The target was the acyl carrier protein of Bacteroides.

Target sequence: MKEEKLLKLFGEIFTEVPTNEIVLDAEFKEWEQYSSLTMMILIDKISTEFDVKLKILPLVKAETIGDILELIKG

Starting minibinder sequence: SLEEAIEMLRELLRRVREEKRRVPPRNRHYLEILERLLAMFLEEVEELAEEIEEEEEEEEEEEEEEEVAEVLVQVFFWEAAYKDIIAYIEAANN

This is the structural model for those sequences.
Amino acid sequence: MKEEKLLKLFGEIFTEVPTNEIVLDAEFKEWEQYSSLTMMILIDKISTEFDVKLKILPLVKAETIGDILELIKG
Amino acid sequence: SLEEAIEMLRELLRRVREEKRRVPPRNRHYLEILERLLAMFLEEVEELAEEIEEEEEEEEEEEEEEEVAEVLVQVFFWEAAYKDIIAYIEAANN
Repeated sequence: MKEEKLLKLFGEIFTEVPTNEIVLDAEFKEWEQYSSLTMMILIDKISTEFDVKLKILPLVKAETIGDILELIKG
Repeated sequence: SLEEAIEMLRELLRRVREEKRRVPPRNRHYLEILERLLAMFLEEVEELAEEIEEEEEEEEEEEEEEEVAEVLVQVFFWEAAYKDIIAYIEAANN
């Protein structure tokens, strides 16, 4: 469902992060791969994969993967 | 100010579109993503600017200043993304 799909997207983008660390509580901004480029790709994929119109400011303020999941659920 | 952020976003969007036309199609993918996100963000900031003009002046001034600061930080973040994309394209062509 949406949770599994979102976690899969994070794993596809943050390829150097172990799968067991890709969980809802993950603070992905602390990961070494976190950058303007990976965040750009993430936002774009969320918009297309979930077919949702999300505002960018709430998205970039999210601290965990779970925060993003809640924005997707609306 | 949000007006300054809007002008910075418009200029960055212009630069992205120009660079997109300059590079071969095989190098356009990340520039196309950035173009879409900048357009979305610019619209969002323009809407925010309209909302602020409609609000009462004094009691919300500190919250508005923090919102403006967050917008400006995000503008610099997108400028960094642009630089990273250019560096990526340069590395891929070597």

All structures and binding effects described here were predicted by computation, and none was measured experimentally.

The first mutant of the binder, Glu44Phe/Ala80Leu, was expected to reduce affinity. In helix 2, Glu44 had rested against target Lys55, Ile56 and Leu57 and hydrogen-bonded to the backbone of the latter two, whereas phenylalanine made no stable contact. Leu80, in helix 3, gained a backbone hydrogen bond to target Ser36. The lost glutamate bonds were a plausible cause, although the substitutions were not separated.

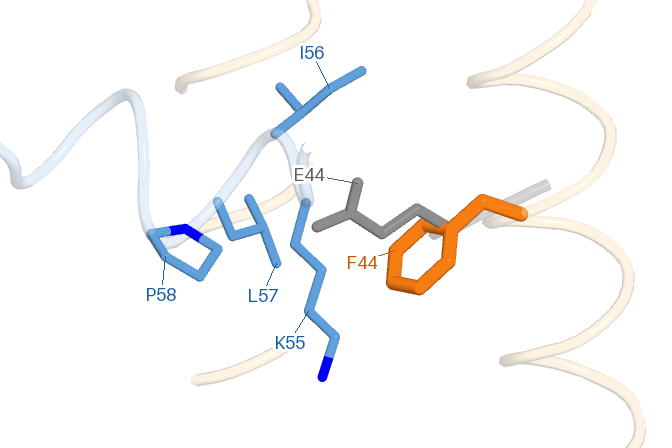
Glu44Phe is shown beside target Lys55, Ile56, Leu57 and Pro58, with the old side chain in gray, the new one in orange and target residues in blue. Only one of the repeated predictions is pictured each time, with dashes for its possible hydrogen bonds; the text follows the consensus of the predictions, so the two can differ.

Predicted binding was improved by Phe41Leu in helix 2. Leucine kept the contacts of phenylalanine with target Ile56 and Leu57, while binder Val45 and Gln74 also reached Leu57, the glutamine bonding to its backbone. The smaller side chain may have let its neighbors settle closer, outweighing contacts lost at target Ser36 and Leu37. This mutant became the parent sequence.

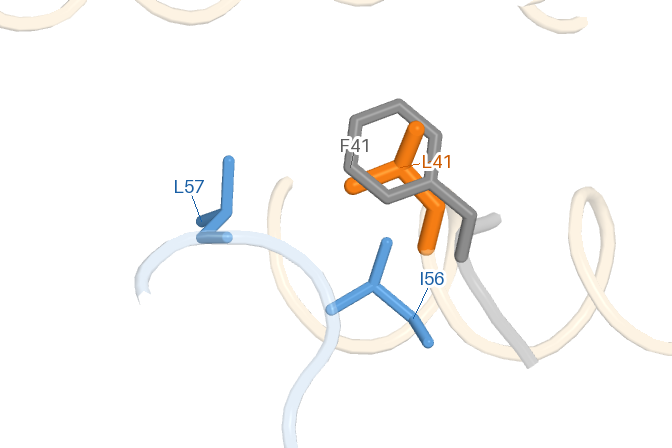
Phe41Leu is shown with target Ile56 and Leu57.

Trp78Tyr, in helix 3, was computed to be strongly unfavorable. Tryptophan had spanned target Ser36, Met39, Met40, Ile43, Ile56 and Val60, but tyrosine only grazed the isoleucines. Its smaller ring probably could not cover this broad, largely nonpolar surface.

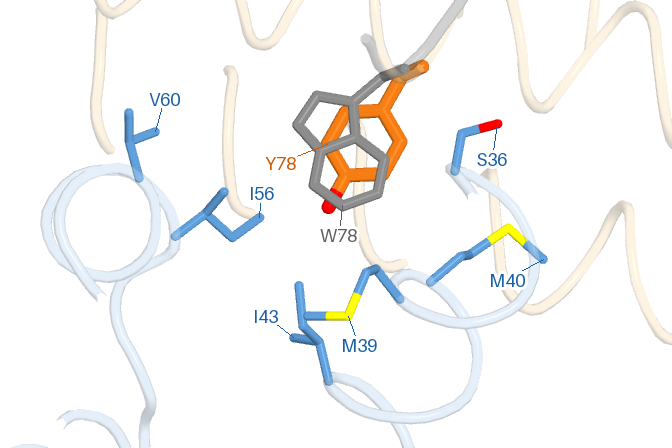
Trp78Tyr is shown among target Ser36, Met39, Met40, Ile43, Ile56 and Val60.

At the adjacent position, Phe77Met reduced predicted binding. The ring had lain against target Tyr34, Ser35, Ser36, Met39 and Val60, while methionine retained only the contact and backbone hydrogen bond with Ser36. A flexible chain seemed a poor replacement for a flat aromatic face.

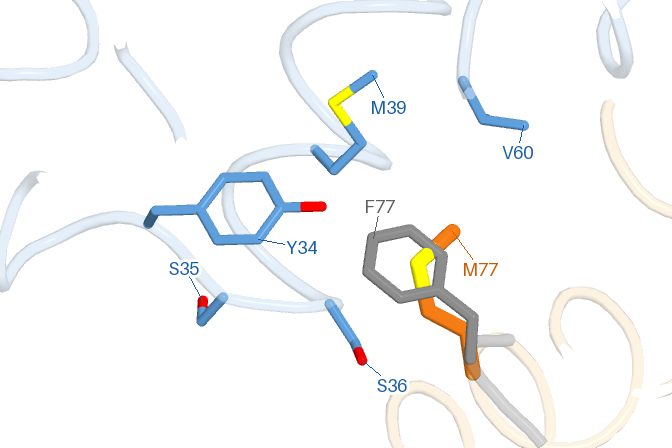
Phe77Met is shown with target Tyr34, Ser35, Ser36, Met39 and Val60.

With Glu70Leu in helix 3, predicted binding was essentially unchanged. The salt bridge to target Lys61 disappeared, and leucine merely brushed target Val60 and Lys61. The ion pair therefore appeared to contribute little, as is common where water competes for charged groups. The parent sequence was retained.

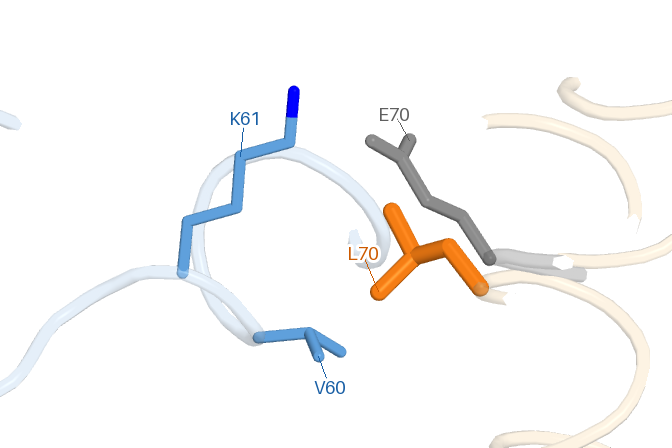
Glu70Leu is shown near target Val60 and Lys61.

The helix 2 mutant Glu43Asp/Glu44Leu was expected to reduce affinity greatly. In the parent sequence, Glu43 had scarcely reached target Lys53, whereas Glu44 had bonded to the backbone of target Ile56 and Leu57. The mutant could not be placed reliably on the target, so its contacts were unknown. A leucine side chain cannot form hydrogen bonds, which offered one possible explanation.

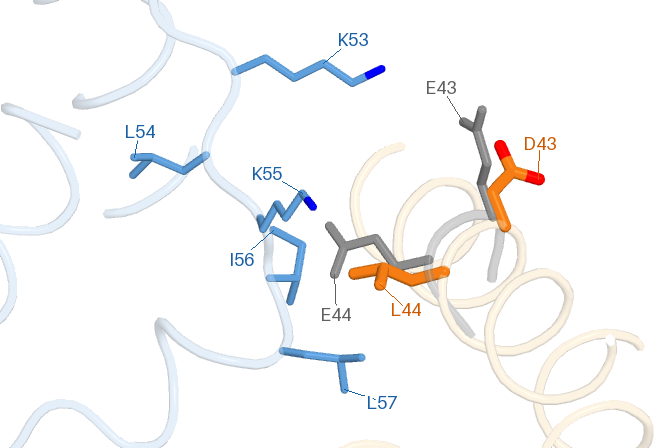
Glu43Asp/Glu44Leu is overlaid on the pose of the parent sequence, beside target Lys53, Leu54, Lys55, Ile56 and Leu57.

A large reduction in predicted binding followed Phe77Thr/Trp78Thr. Thr77 touched only target Ser36, and Thr78 had no persistent partner, so the aromatic contacts with target Met39, Met40, Val60 and their neighbors were lost. Threonine is short and polar and suits helices poorly, and any of these properties could have contributed.

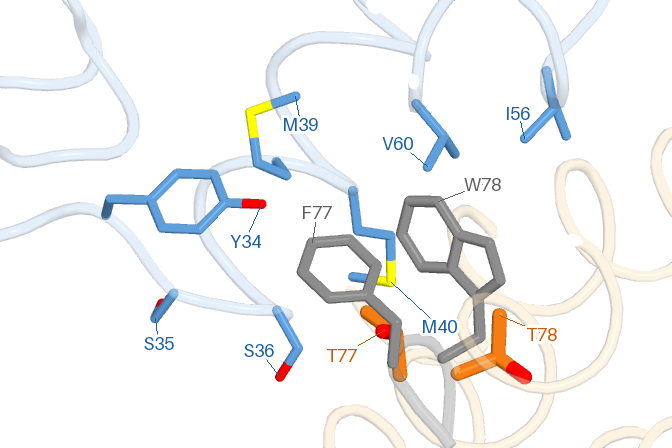
Phe77Thr/Trp78Thr is shown with target Tyr34, Ser35, Ser36, Met39, Met40, Ile56 and Val60.

Ile85Val, further along helix 3, was computed to be unfavorable. Isoleucine had contacted target Leu37 and Met40, but valine, one carbon smaller, reached only Met40. New contacts elsewhere, including a hydrogen bond from binder Asp84 to target Ser36, apparently did not compensate.

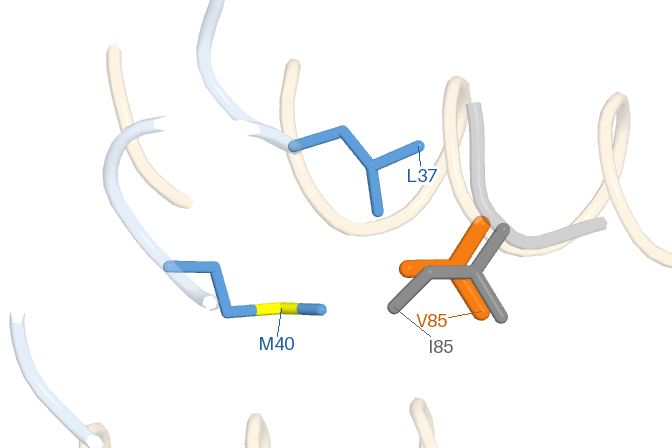
Ile85Val is shown against target Leu37 and Met40.

Arg36Asn/Ala80Asp was expected to enhance affinity, and both substitutions entered the parent sequence. In helix 2, Asn36 gave up the salt bridge that arginine had made with target Asp44, while Asp80, like alanine, only skimmed target Ser36. Binder Glu70 gained a contact with target Leu57 but lost its salt bridge to Lys61. These contacts did not explain the improvement, and neither substitution could be credited alone.

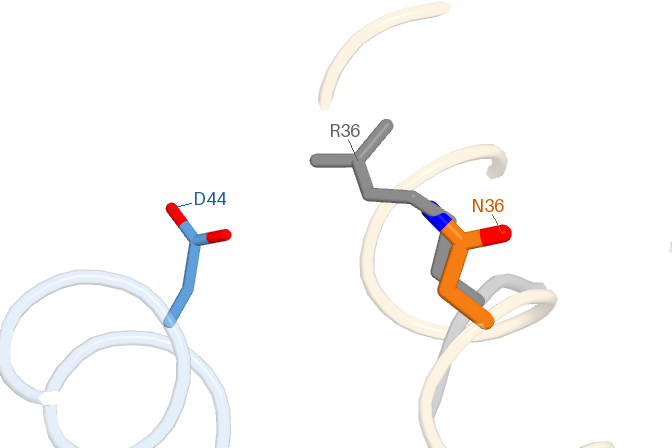
Arg36Asn is shown with target Asp44.

Predicted binding was sharply reduced in Leu41Tyr/Glu70Ile. Tyr41 still met target Ile56 and Leu57, while Ile70 kept contact with target Lys61 but not Leu57. Because leucine had been tolerated at position 70 and preferred to phenylalanine at position 41, the bulky tyrosine was the likelier cause, though it was not tested alone.

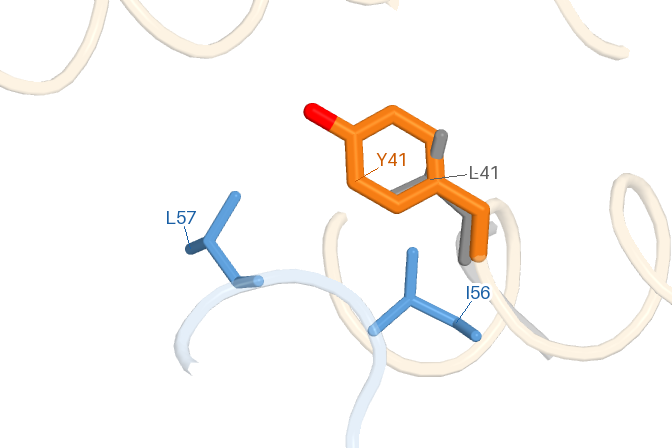
Leu41Tyr is shown beside target Ile56 and Leu57.

Ile85Phe was computed to be highly unfavorable. Isoleucine had rested on target Met40, whereas the larger ring found no lasting contact. Together with the valine result, this suggested that the site depended on side-chain size and shape as well as hydrophobicity.

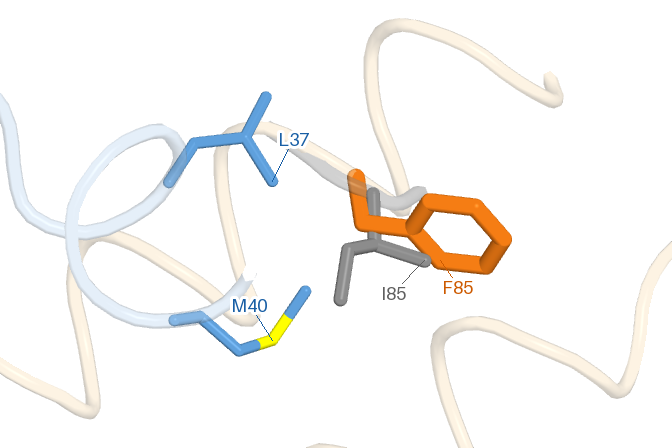
Ile85Phe is shown near target Leu37 and Met40.

For Leu37Asn/Leu48Gln, both in helix 2, a large loss of affinity was expected. Binder Leu37 had sat against target Met40, Ile43 and Ile56, while Leu48 had made only glancing contact with target Leu57. Neither amide engaged the target steadily, the pose shifted, and binder Leu41 lost its contacts. Removing the more involved leucine, at position 37, from a nonpolar patch probably mattered more.

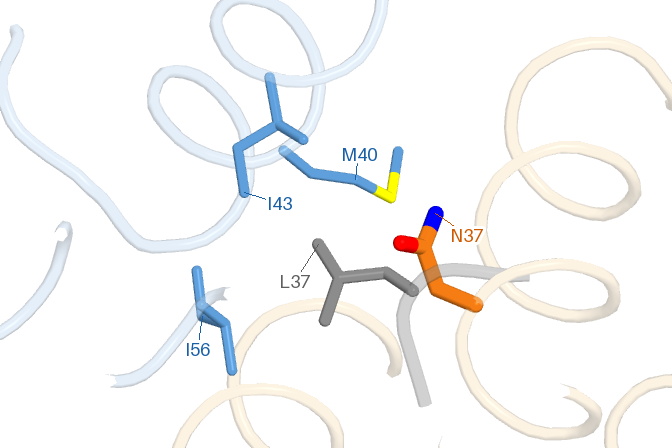
Binder Leu37Asn is shown with target Met40, Ile43 and Ile56.

Trp78Phe greatly reduced predicted binding. Phenylalanine contacted only target Ile56, where tryptophan had covered Ser36, Met39, Met40, Ile43 and Val60. Since tyrosine had behaved similarly, the extent of the indole ring appeared more important than aromatic character alone.

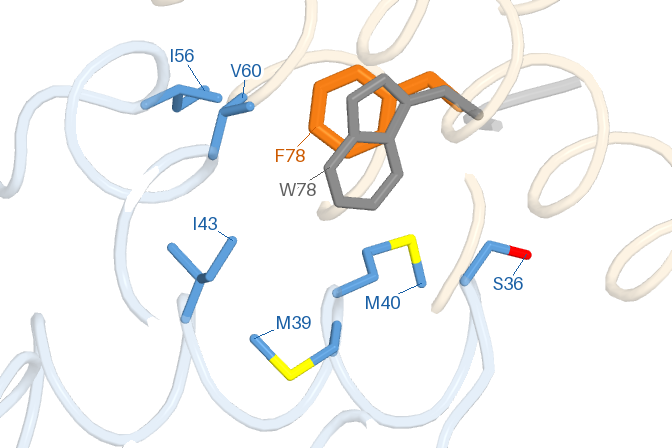
Trp78Phe is shown among target Ser36, Met39, Met40, Ile43, Ile56 and Val60.

Phe77Met, made again in the updated parent sequence, was computed to be strongly unfavorable. Methionine still touched target Ser36 but lost the backbone hydrogen bond to it, along with the contacts to Tyr34 and Met39. The preference for the ring thus held in both backgrounds.

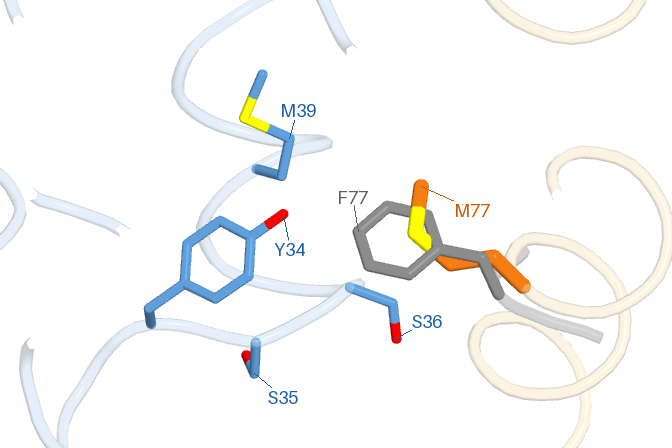
Phe77Met is shown beside target Tyr34, Ser35, Ser36 and Met39.

In helix 2, Leu34Ala was expected to reduce affinity substantially. Leucine had leaned on target Met40, which alanine hardly reached, and binder Leu37 and Met40 both lost contact with target Ile56. Leu34 may therefore have helped to seat the helix, in addition to covering the target methionine.

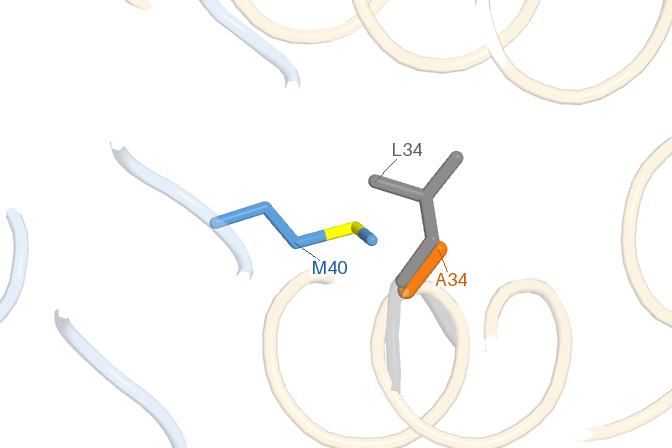
Leu34Ala is shown with target Met40.

Glu67Leu, in helix 3, was computed to be favorable and was carried into the parent sequence. Neither residue made a stable contact with the target, and no contacts changed elsewhere, so the interface offered no explanation. Relief of charge repulsion in this glutamate-rich part of the binder was one untested possibility.

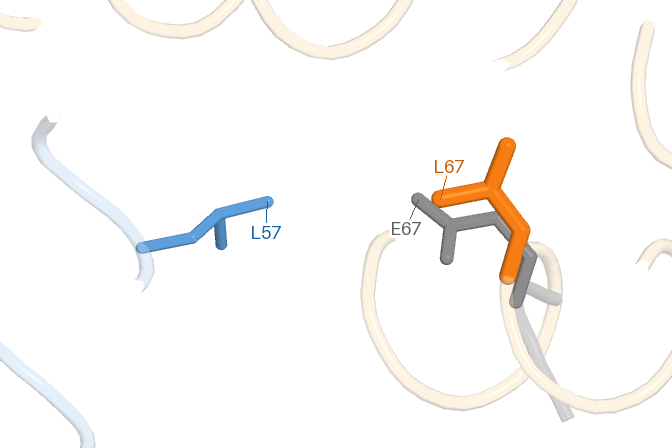
Glu67Leu is shown with target Leu57.

Predicted binding was much reduced by Asn36Arg/Gln74Val. Arginine restored the salt bridge to target Asp44, while position 74 in helix 3 exchanged contact with target Leu57 for Val60, which binder Trp78 no longer touched. The individual effects could not be separated, but recovering the ion pair was evidently insufficient to offset the other changes.

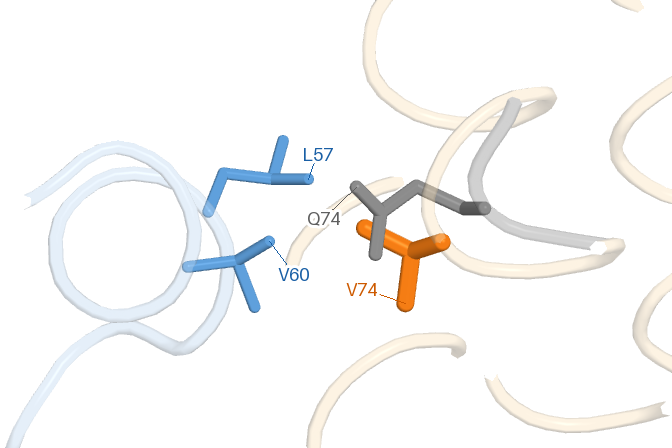
Gln74Val is shown near target Leu57 and Val60.

The single substitution Glu44Ile was expected to reduce affinity severely. Isoleucine lay at the fringe of target Ile56 and Leu57, without the hydrogen bonds to their backbone or the contact with Lys55. Other contacts rearranged, with binder His29 and Tyr30 meeting target Asp44. The result supported the inference that this stretch of target backbone needed a hydrogen-bond acceptor, which no nonpolar replacement had supplied.

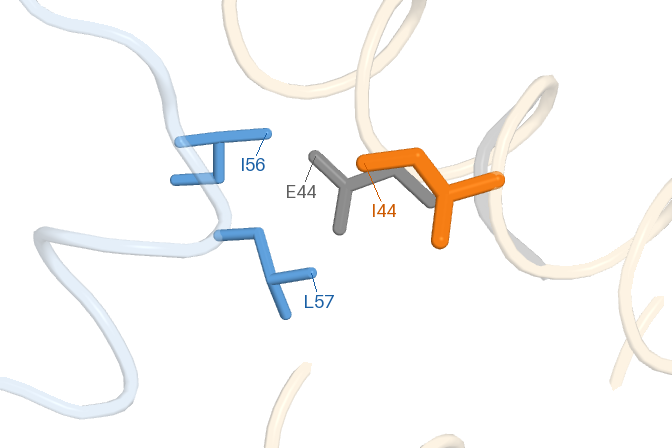
Glu44Ile is shown beside target Ile56 and Leu57, with the previous binder overlaid on the new pose.

Met40Gln/Gln74Val was computed to be very unfavorable. In helix 2, Gln40 kept the contacts of methionine with target Lys53 and Ile56 and added a hydrogen bond to the backbone of Leu54. Val74 again contacted target Val60 in place of Leu57. Its presence in two strongly disfavored mutants cast suspicion on the valine, although it was never examined alone.

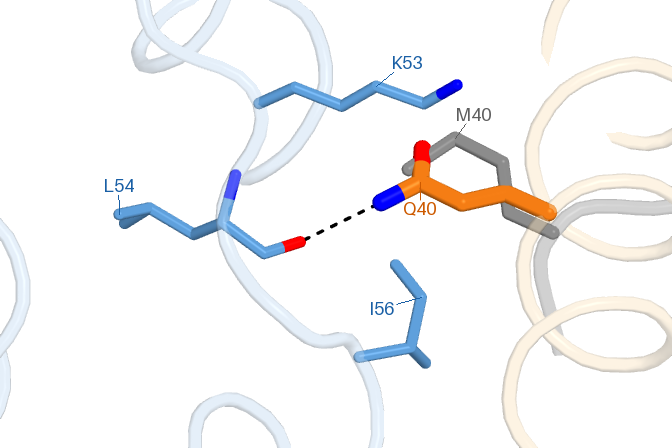
Binder Met40Gln is shown with target Lys53, Leu54 and Ile56.

The best design overall carried Arg36Asn/Phe41Leu/Glu67Leu/Ala80Asp. Its predicted binding was greatly improved over that of the starting design, and its interface was modelled with confidence.

Final sequence: SLEEAIEMLRELLRRVREEKRRVPPRNRHYLEILENLLAMLLEEVEELAEEIEEEEEEEEEEEEEELVAEVLVQVFFWEDAYKDIIAYIEAANN

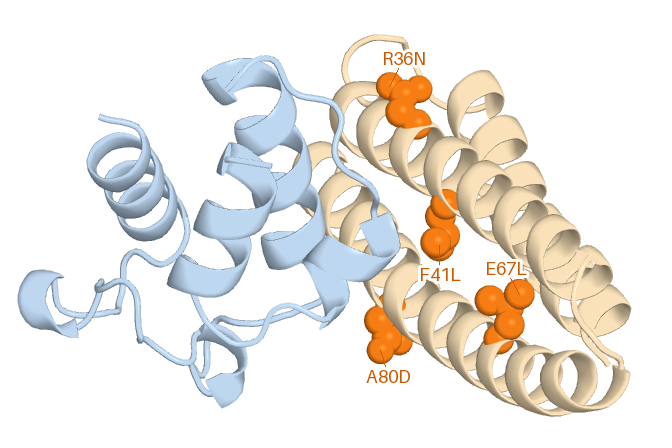
The final complex is shown with the target in pale blue, the binder in pale orange and the side chains that differ from the start as orange spheres.

Taken together, the predictions favored a binder whose helices 2 and 3 covered the nonpolar surface around target Met39, Met40, Ile43, Ile56, Leu57 and Val60 with closely fitted side chains. On helix 3, this meant tryptophan at position 78, phenylalanine at 77 and isoleucine at 85. On helix 2, it meant leucine at 34, at 41 and probably at 37, with glutamate at 44 to accept hydrogen bonds from the backbone of target Ile56 and Leu57. Support for binder Gln74, and for Asn36 with Asp80, came only from paired substitutions, while Leu67 was favored without a stable target contact.

The predictions disfavored smaller side chains at binder positions 34, 77, 78 and 85, aromatic rings at 41 and 85, and nonpolar residues at 44. Salt bridges to target Asp44 and Lys61 appeared dispensable, so the computed preference was for preserving the nonpolar fit and the backbone hydrogen bonds made by binder Glu44 ahead of either ion pair.